Side-chain replacements in an antibody Fv against the molybdopterin synthase sulfur carrier subunit

The starting design was an antibody Fv modelled against the sulfur carrier subunit of molybdopterin synthase from Pseudomonadota, lying across the target's strands and C-terminal tail. All structures and binding effects described here were inferred by computation, and none was measured.

Target sequence: MTSKVKILYFASLREAVGCAGEELDLPAGVGTVGALRSHLAARGEGWQALAAGRNVRAALNQKMAGADASLDAGDEVAFFPPVTGG

Starting design: VH: QVQLQESGPGLVKPSETLSLTCTVSGFLDDDDQYHWVRQAPGKGLEWLGVILGFTYVFYNTPFTSRLTISVDTSKNQFSLKLSSVTAADTAVYYCARATELGMDHWGQGTLVTVSS VL: EIVLTQSPDFQSVTPKEKVTITCRASQSVDDELHWYQQKPDQSPKLLIKHATTLQSGIPSRFSGSGSGTDFTLTINSLEAEDAATYYCQQGLWLPLTFGQGTKLEIK

This is the structural model for those sequences.
């Protein structure tokens, strides 16, 4: 059973982390979108754009998702700044 | 300088589908947001929805069952389809390009009248 | 859904006066509050982004302030060409929402 998720980064987050996406084997204890976000931010440097308190939005399998949304193997998580009209 | 232009029929019969296309000069960028906004005559602006990453679509709540936004990257176009229209859907329809810093480019708008 | 309430709905003003328009959000939108100008028969034009940042090409008589729930657009010396309807718009939460608009007319 694979525990991989696909991660996509958009806009200023893509620029900060230096890639458009990655596949990640979920570490133990990383079972929610919020936990994934914290895990990625802990890499430091450009990934600090994902740090808590920053205005970052997530989608899970192309639907908006909050920090408590559960992750399963094969999921796709996208991170982006607020979807702003202005 | 990016430019946007709406096109489509100006008159649509009730219960039919309103279909509009926005043509973007240059190329569509998967890092930009492409929005539809409308304005009923004499009324304010109403956000309809957005597509980003060419695949992530978010609709305003009243429209989730009737609205489809899609992209054709080969033609540098994104489109709106609104099914089952009524007179309440009569409005000027705008397409807009945004970054996280706002909708900085708008089409000229196109009036669509829903009438028998 | 975040409701944005603008005040006033309408104002008739004399050139060179200072004009203040407010926008109040039903919940915090941090600094993700943007202002647009719409002249008759024209598309909206972005004036202020992120509550306070002037869009390129917009005259310096326009300014924005505020954060959270209370925001203000100021025109420090109104010119005749500023006759328009002004909208605030929040970009933090989906669905995106606009205020109801403030129409400025010139006496």
């Amino acid at each position: 059973m694979t525990s991989k998720v696909k991660i996509l980064y958009f806009a200023s987050l893509r620029e900060a982390v230096g890639c458009a996406g990655e596949e990640l084997d979920l570490p133990a204890g990383v079972g929610t979108v919020g936990a994934l976000r914290s895990h990625l931010a802990a890499r430091g440097e450009g990934w600090q754009a994902l740090a808590a308190g920053r205005n970052v939005r997530a989608a899970l399998n192309q639907k908006m998702a909050g920090a408590d949304a559960s992750l399963d193997a094969g999921d796709e998580v996208a991170f982006f700044p607020p979807v702003t009209g202005g | 300088q990016v430019q946007l232009q709406e096109s489509g029929p100006g008159l649509v019969k009730p219960s039919e589908t309103l279909s509009l296309t926005c043509t973007v000069s240059g190329f569509l960028d998967d890092d930009d947001q492409y929005h539809w906004v409308r304005q009923a005559p004499g009324k304010g602006l109403e956000w309809l929805g957005v597509i980003l990453g060419f695949t992530y679509v978010f609709y305003n709540t009243p429209f989730t069952s009737r609205l489809t936004i899609s992209v054709d990257t080969s033609k540098n176009q994104f489109s709106l389809k609104l099914s089952s229209v009524t007179a309440a859907d009569t409005a000027v329809y705008y397409c807009a390009r945004a970054t996280e810093l706002g909708m900085d480019h708008w089409g000229q708008g196109t009036l669509v009248t829903v009438s028998s | 859904e975040i409701v944005l309430t603008q005040s006033p709905d309408f104002q008739s003003v004399t050139p060179k006066e200072k004009v203040t328009i407010t926008c109040r959000a039903s919940q915090s939108v941090d600094d993700e509050l943007h202002w647009y100008q719409q002249k008759p028969d024209q598309s909206p034009k972005l004036l202020i982004k992120h509550a306070t940042t002037l869009q390129s090409g917009i005259p310096s008589r326009f300014s924005g302030s505020g954060s959270g729930t209370d925001f203000t657009l100021t025109i420090n010396s109104l010119e005749a060409e500023d006759a328009a309807t002004y909208y605030c718009q929040q970009g933090l939460w989906l669905p995106l929402t606009f205020g109801q608009g403030t129409k400025l007319e010139i006496k």

Binder residues carry H: (heavy chain) or L: (light chain), and target residues have no prefix. Numbering is sequential along each chain.

In CDR-H2, H:L52, H:Y56 and H:F58 covered a largely nonpolar face that included L8, F10, M64 and F80. H:D30 and H:D31 formed salt bridges with the helical residue R14, while H:E100 hydrogen-bonded to S12. CDR-L3 reached from N55 and R57 to the tail residues P82, V83 and T84. Each mutant was built on, and compared with, the best design so far, called the working design.

1. H:T55->Y and H:G102->S enlarged residues that only grazed Q62 and T84, respectively. With these replacements, engagement with the target was predicted to be impaired. The mutant could not be placed reliably on the target, so contacts offered no explanation.

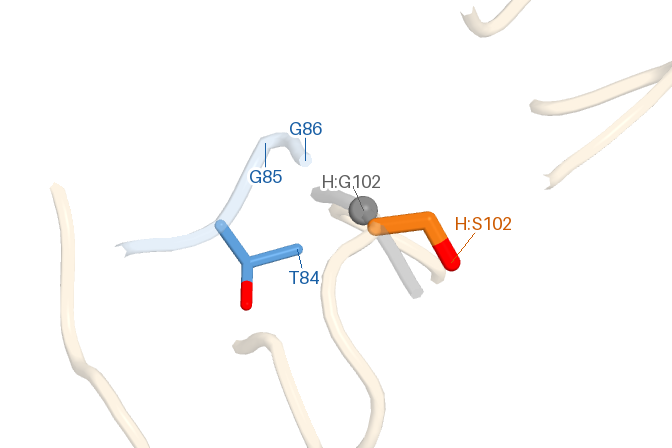
H:G102->S beside T84, G85 and G86, with the old residue gray, the new one orange and target residues blue. Dashes in these pictures mark polar contacts in a single prediction; the discussion ignores those that don't recur across predictions.

2. L:L92->D replaced a CDR-L3 leucine that rested on N55 and P82 and hydrogen-bonded through its backbone to R57. The mutant was computed to be far better able to bind, and it became the working design. Aspartate kept the backbone bond and added a salt bridge to R57, while L:E32 gained a hydrogen bond to N55. Pairing the arginine's positive charge probably outweighed the lost nonpolar contact.

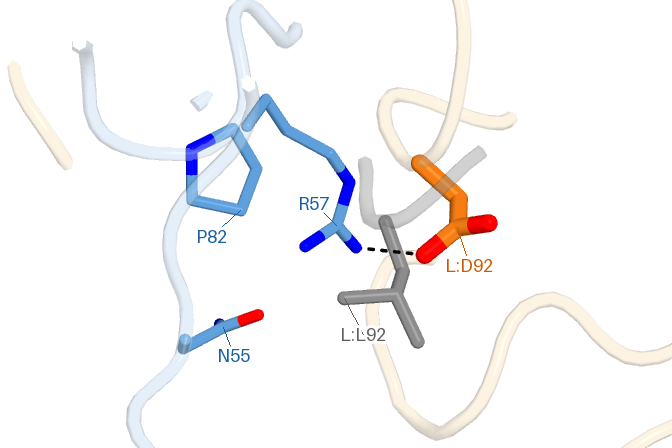
L:L92->D with N55, R57 and P82.

3. H:V57->A and H:F58->L altered CDR-H2, where the valine had no lasting contact and the phenylalanine lay against A59, M64 and F80. The pair made a tighter binder in the prediction and was carried forward. The H:A57 backbone hydrogen-bonded to Q62, and H:L58 met Q62 and F80. Smaller side chains may have let the loop settle against Q62, though neither replacement was tested alone.

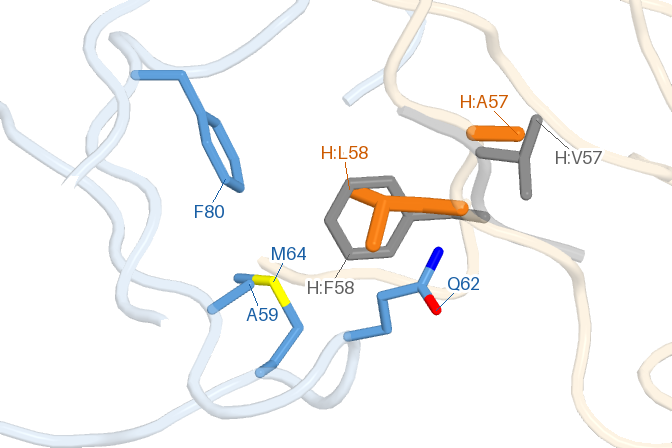
H:F58->L and H:V57->A with A59, Q62, M64 and F80.

4. H:A98->L and H:L101->S changed CDR-H3 residues that each brushed T84. For predicted binding, the combination was detrimental, and it was dropped. H:L98 pressed against V83 and T84, but H:S101 made no lasting contact, and H:E100 let go of S12 and P81. Added bulk near the tail may have displaced the rest of the loop.

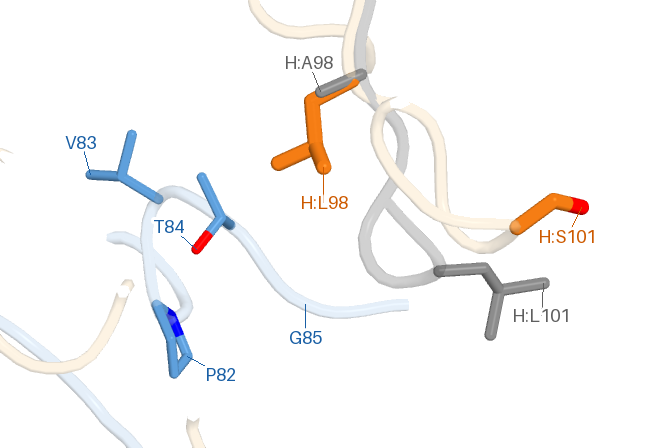
H:A98->L and H:L101->S with P82, V83, T84 and G85.

5. L:Q89->S and L:D92->Q replaced a glutamine lying against G85 and the aspartate paired with R57. They appeared strongly detrimental to modelled binding. L:Q92 still hydrogen-bonded to R57 but could form no salt bridge, and L:S89 lost touch with the target. A neutral amide was probably a poor substitute for the charge, although the missing tail contact could also have mattered.

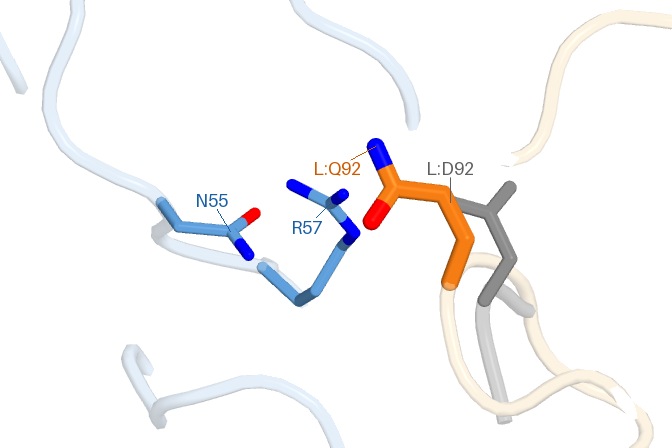
L:D92->Q with N55 and R57.

6. H:G102->Q and L:Q89->H both lay by the tail, where the glycine skimmed T84 and the glutamine met G85. On taking them, the binder was expected to engage the target much more weakly. Both new residues made only glancing contact with T84, and L:E32 left P82. The space around the tail may have been too narrow for these larger groups.

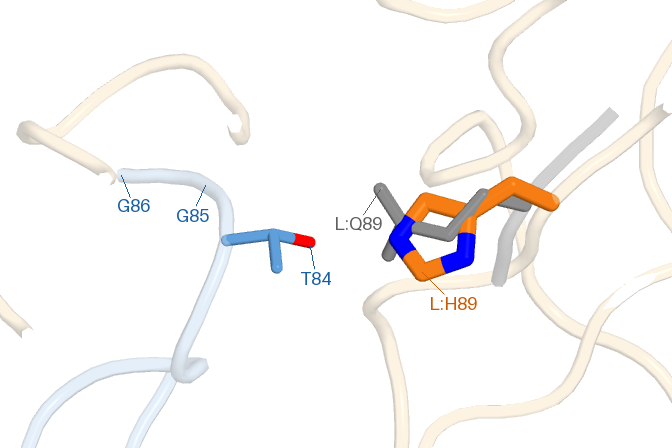
L:Q89->H with T84, G85 and G86.

7. L:G91->R and L:L94->N replaced a glycine lightly touching P82 through G85 and a leucine resting on M64 and V83. This mutant was predicted to be far less able to bind. L:R91 met V83 and hydrogen-bonded to T84, while L:N94 kept only M64. The new bond perhaps could not repay the cost of crowding a charge against the tail or placing an amide on a nonpolar patch.

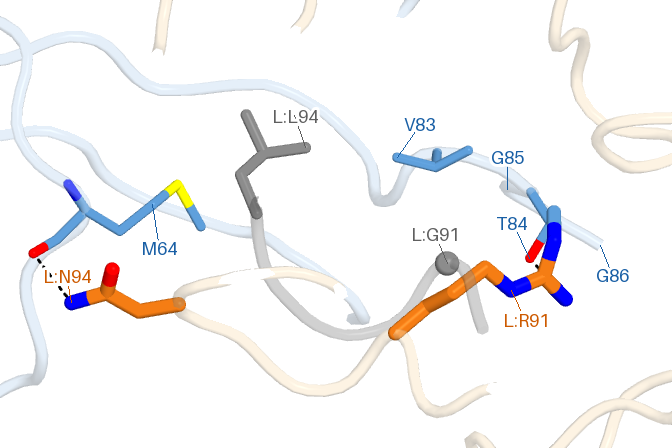
L:G91->R and L:L94->N with M64 and V83 through G86.

8. H:E100->D shortened the glutamate that reached S12 and P81, and L:D92->L returned the partner of R57 to leucine. Together they gave a much looser binder by computation. H:D100 traded its contacts for a backbone hydrogen bond to T84, and L:L92 lay against R57 and P82 without a salt bridge. Given mutant 2, losing that charge pair probably explained much of the decline.

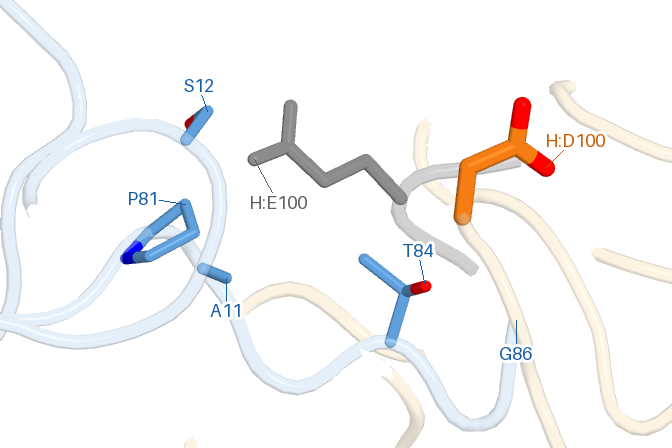
H:E100->D with A11, S12, P81, T84 and G86.

9. H:G53->A and H:Y56->F changed a glycine at the edge of F10 and R14 and a tyrosine seated on L8, F10, Q62 and A78. As far as modelled binding went, the pair was detrimental. H:F56 kept those partners and H:A53 met F10, but H:E100 lost S12 and P81, and H:D30 lost a backbone hydrogen bond to R14. The local contacts did not explain the result.

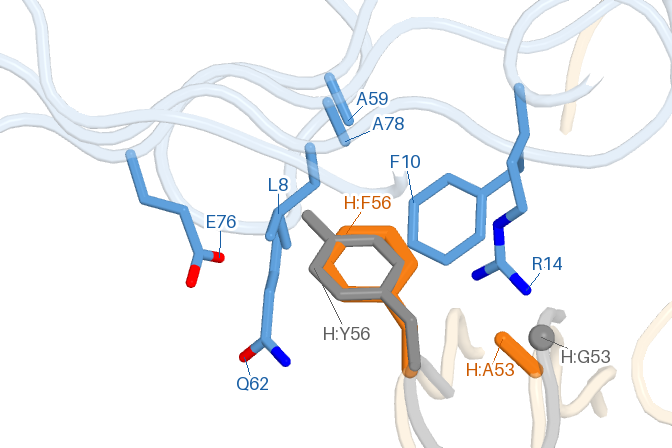
H:Y56->F and H:G53->A with L8, F10, R14, Q62 and A78.

10. H:Y56->Q removed the aromatic ring from that same patch, and L:G91->P replaced the glycine alongside the tail. The combination appeared severely detrimental to predicted binding. No dependable bound arrangement emerged. Lost ring packing and a constrained CDR-L3 backbone were both plausible causes, but neither could be confirmed.

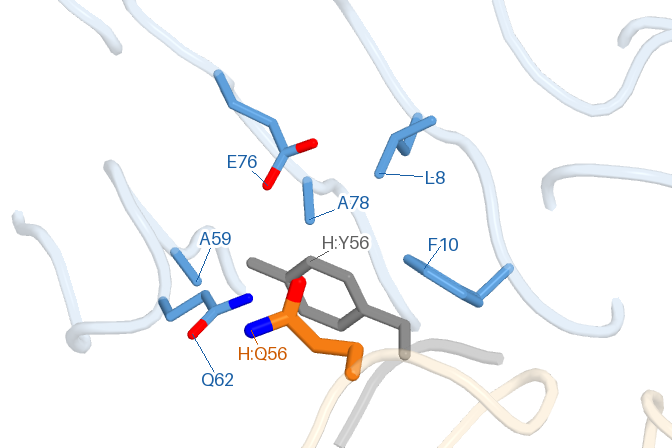
H:Y56->Q with L8, F10, A59, Q62, E76 and A78.

11. H:Q33->P and H:A57->P replaced a CDR-H1 glutamine touching V83 and the alanine whose backbone bonded to Q62. With both prolines, engagement was predicted to be greatly enhanced, and this became the working design. H:P33 stayed on V83, H:H35 gained a hydrogen bond to the V83 backbone, and L:L96 closed against that valine. H:P57, lacking a backbone NH, lost the bond to Q62, and H:E100 left S12 and P81. Stiffer loops and a better fit around V83 may have outweighed these losses.

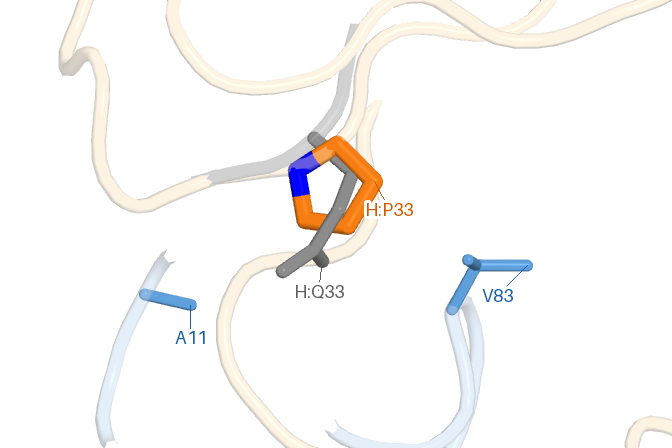
H:Q33->P with A11 and V83.

12. H:L101->S, now alone, replaced a leucine that had come to rest on G85. The mutant was expected to be about as able to bind, and the working design stayed unchanged. Serine only brushed T84 and G85, so the leucine's contact seemed dispensable. This pointed to H:A98->L as the likelier burden in mutant 4, although the background differed.

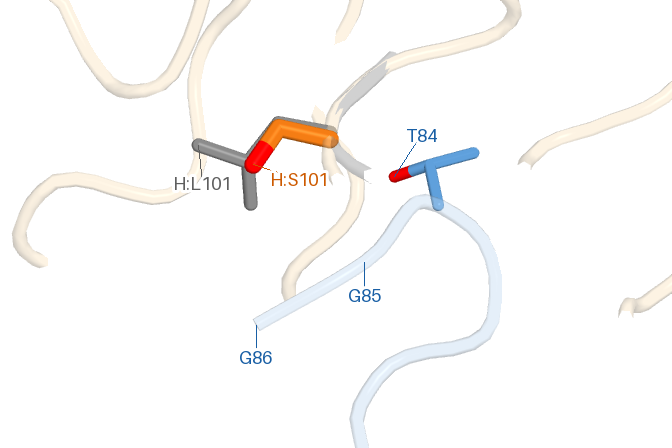
H:L101->S with T84, G85 and G86.

13. H:L58->F and L:L94->R replaced one leucine on Q62 and F80 and another on M64. They made a far looser binder in the model. H:F58 regained its earlier seat on A59, M64 and F80, but L:R94 found no stable partner, and L:W93 came away from M64 and A65. A charge probably suited this nonpolar patch poorly, though the restored phenylalanine may have contributed.

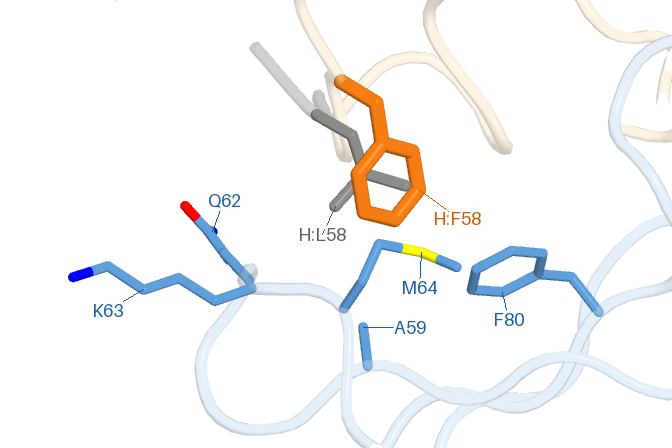
H:L58->F with A59, Q62, K63, M64 and F80.

14. H:G102->T replaced a glycine whose backbone now hydrogen-bonded to that of T84. For computed binding, this single replacement was highly detrimental. The bond disappeared, leaving threonine in marginal contact with T84. Glycine likely allowed a close approach or backbone shape that side chains hindered, consistent with mutants 1 and 6.

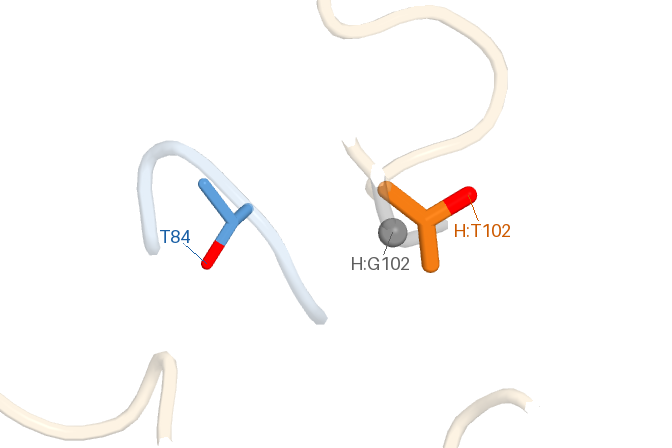
H:G102->T with T84.

15. H:P57->S and L:L94->I changed the proline skirting Q62 and the leucine on M64. They appeared inconsequential for predicted binding and were not kept. H:S57 restored the backbone bond to Q62, and H:57 thus seemed tolerant of either residue, while L:I94 preserved nonpolar contact with M64 and reached V83. Opposing effects could also have cancelled.

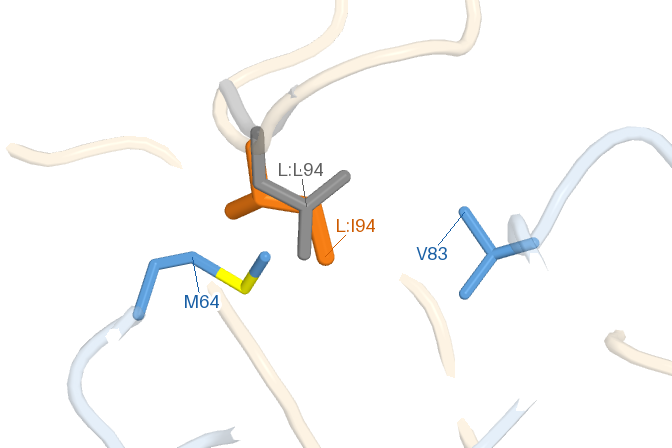
L:L94->I with M64 and V83.

16. H:G102->R and L:L94->H replaced the glycine bonded to T84 and the leucine against M64. With this pair, engagement was expected to be greatly impaired, and the working design was retained. H:R102 lost the backbone bond, and although L:H94 still touched M64, L:W93 lost M64 and A65. Removing the glycine may have been enough, given mutant 14, so the share due to histidine remained uncertain.

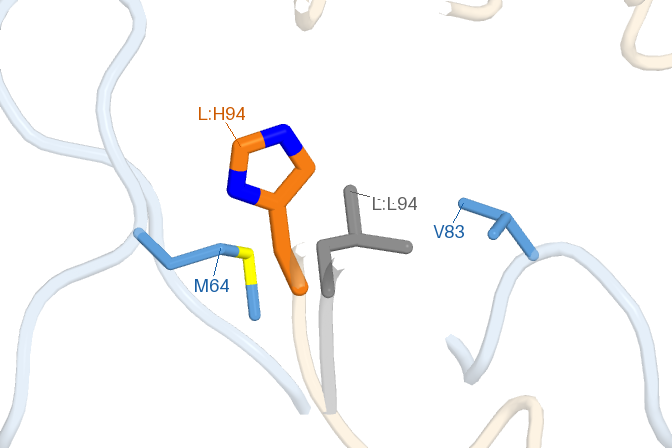
L:L94->H with M64 and V83.

The best design overall was mutant 11, which was predicted to bind far better than the start. It differed from the start by H:Q33->P, H:V57->P, H:F58->L and L:L92->D, and its interface was modelled with confidence.

Final design: VH: QVQLQESGPGLVKPSETLSLTCTVSGFLDDDDPYHWVRQAPGKGLEWLGVILGFTYPLYNTPFTSRLTISVDTSKNQFSLKLSSVTAADTAVYYCARATELGMDHWGQGTLVTVSS VL: EIVLTQSPDFQSVTPKEKVTITCRASQSVDDELHWYQQKPDQSPKLLIKHATTLQSGIPSRFSGSGSGTDFTLTINSLEAEDAATYYCQQGDWLPLTFGQGTKLEIK

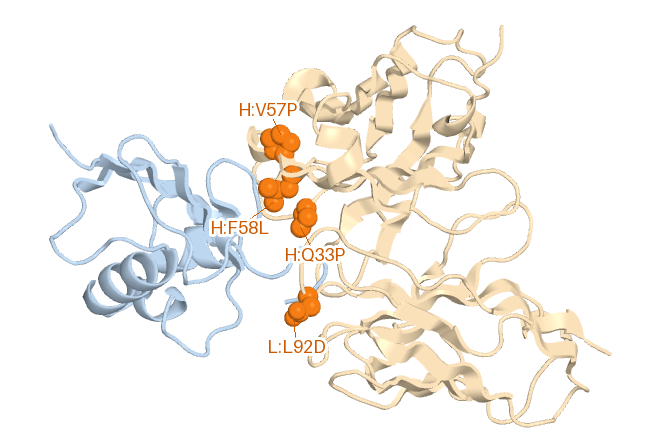
The whole final complex, with the target pale blue, the binder pale orange and the side chains that differ from the start as orange spheres.

The predictions most clearly favored aspartate at L:92, to pair with R57, and glycine at H:102, to lie against the T84 backbone. Each preference was supported by a single replacement, whereas most of the others rested on pairs.

Around the tail, the predictions favored a close fit, with H:P33, H:H35 and L:L96 on V83, and L:H34 and L:Q89 hydrogen-bonded to T84. Across the strands and adjoining loop, they favored tyrosine at H:56 over L8 and F10, leucine at H:58 against F80, and leucine or isoleucine at L:94, beside L:W93 on M64. The acidic H:D30 and H:D31 faced R14 but were never varied, while H:57 and H:101 seemed permissive. The changes to avoid were neutralizing L:92, placing polar or charged groups at L:94, and adding bulk beside the tail at H:98, H:102 or L:91.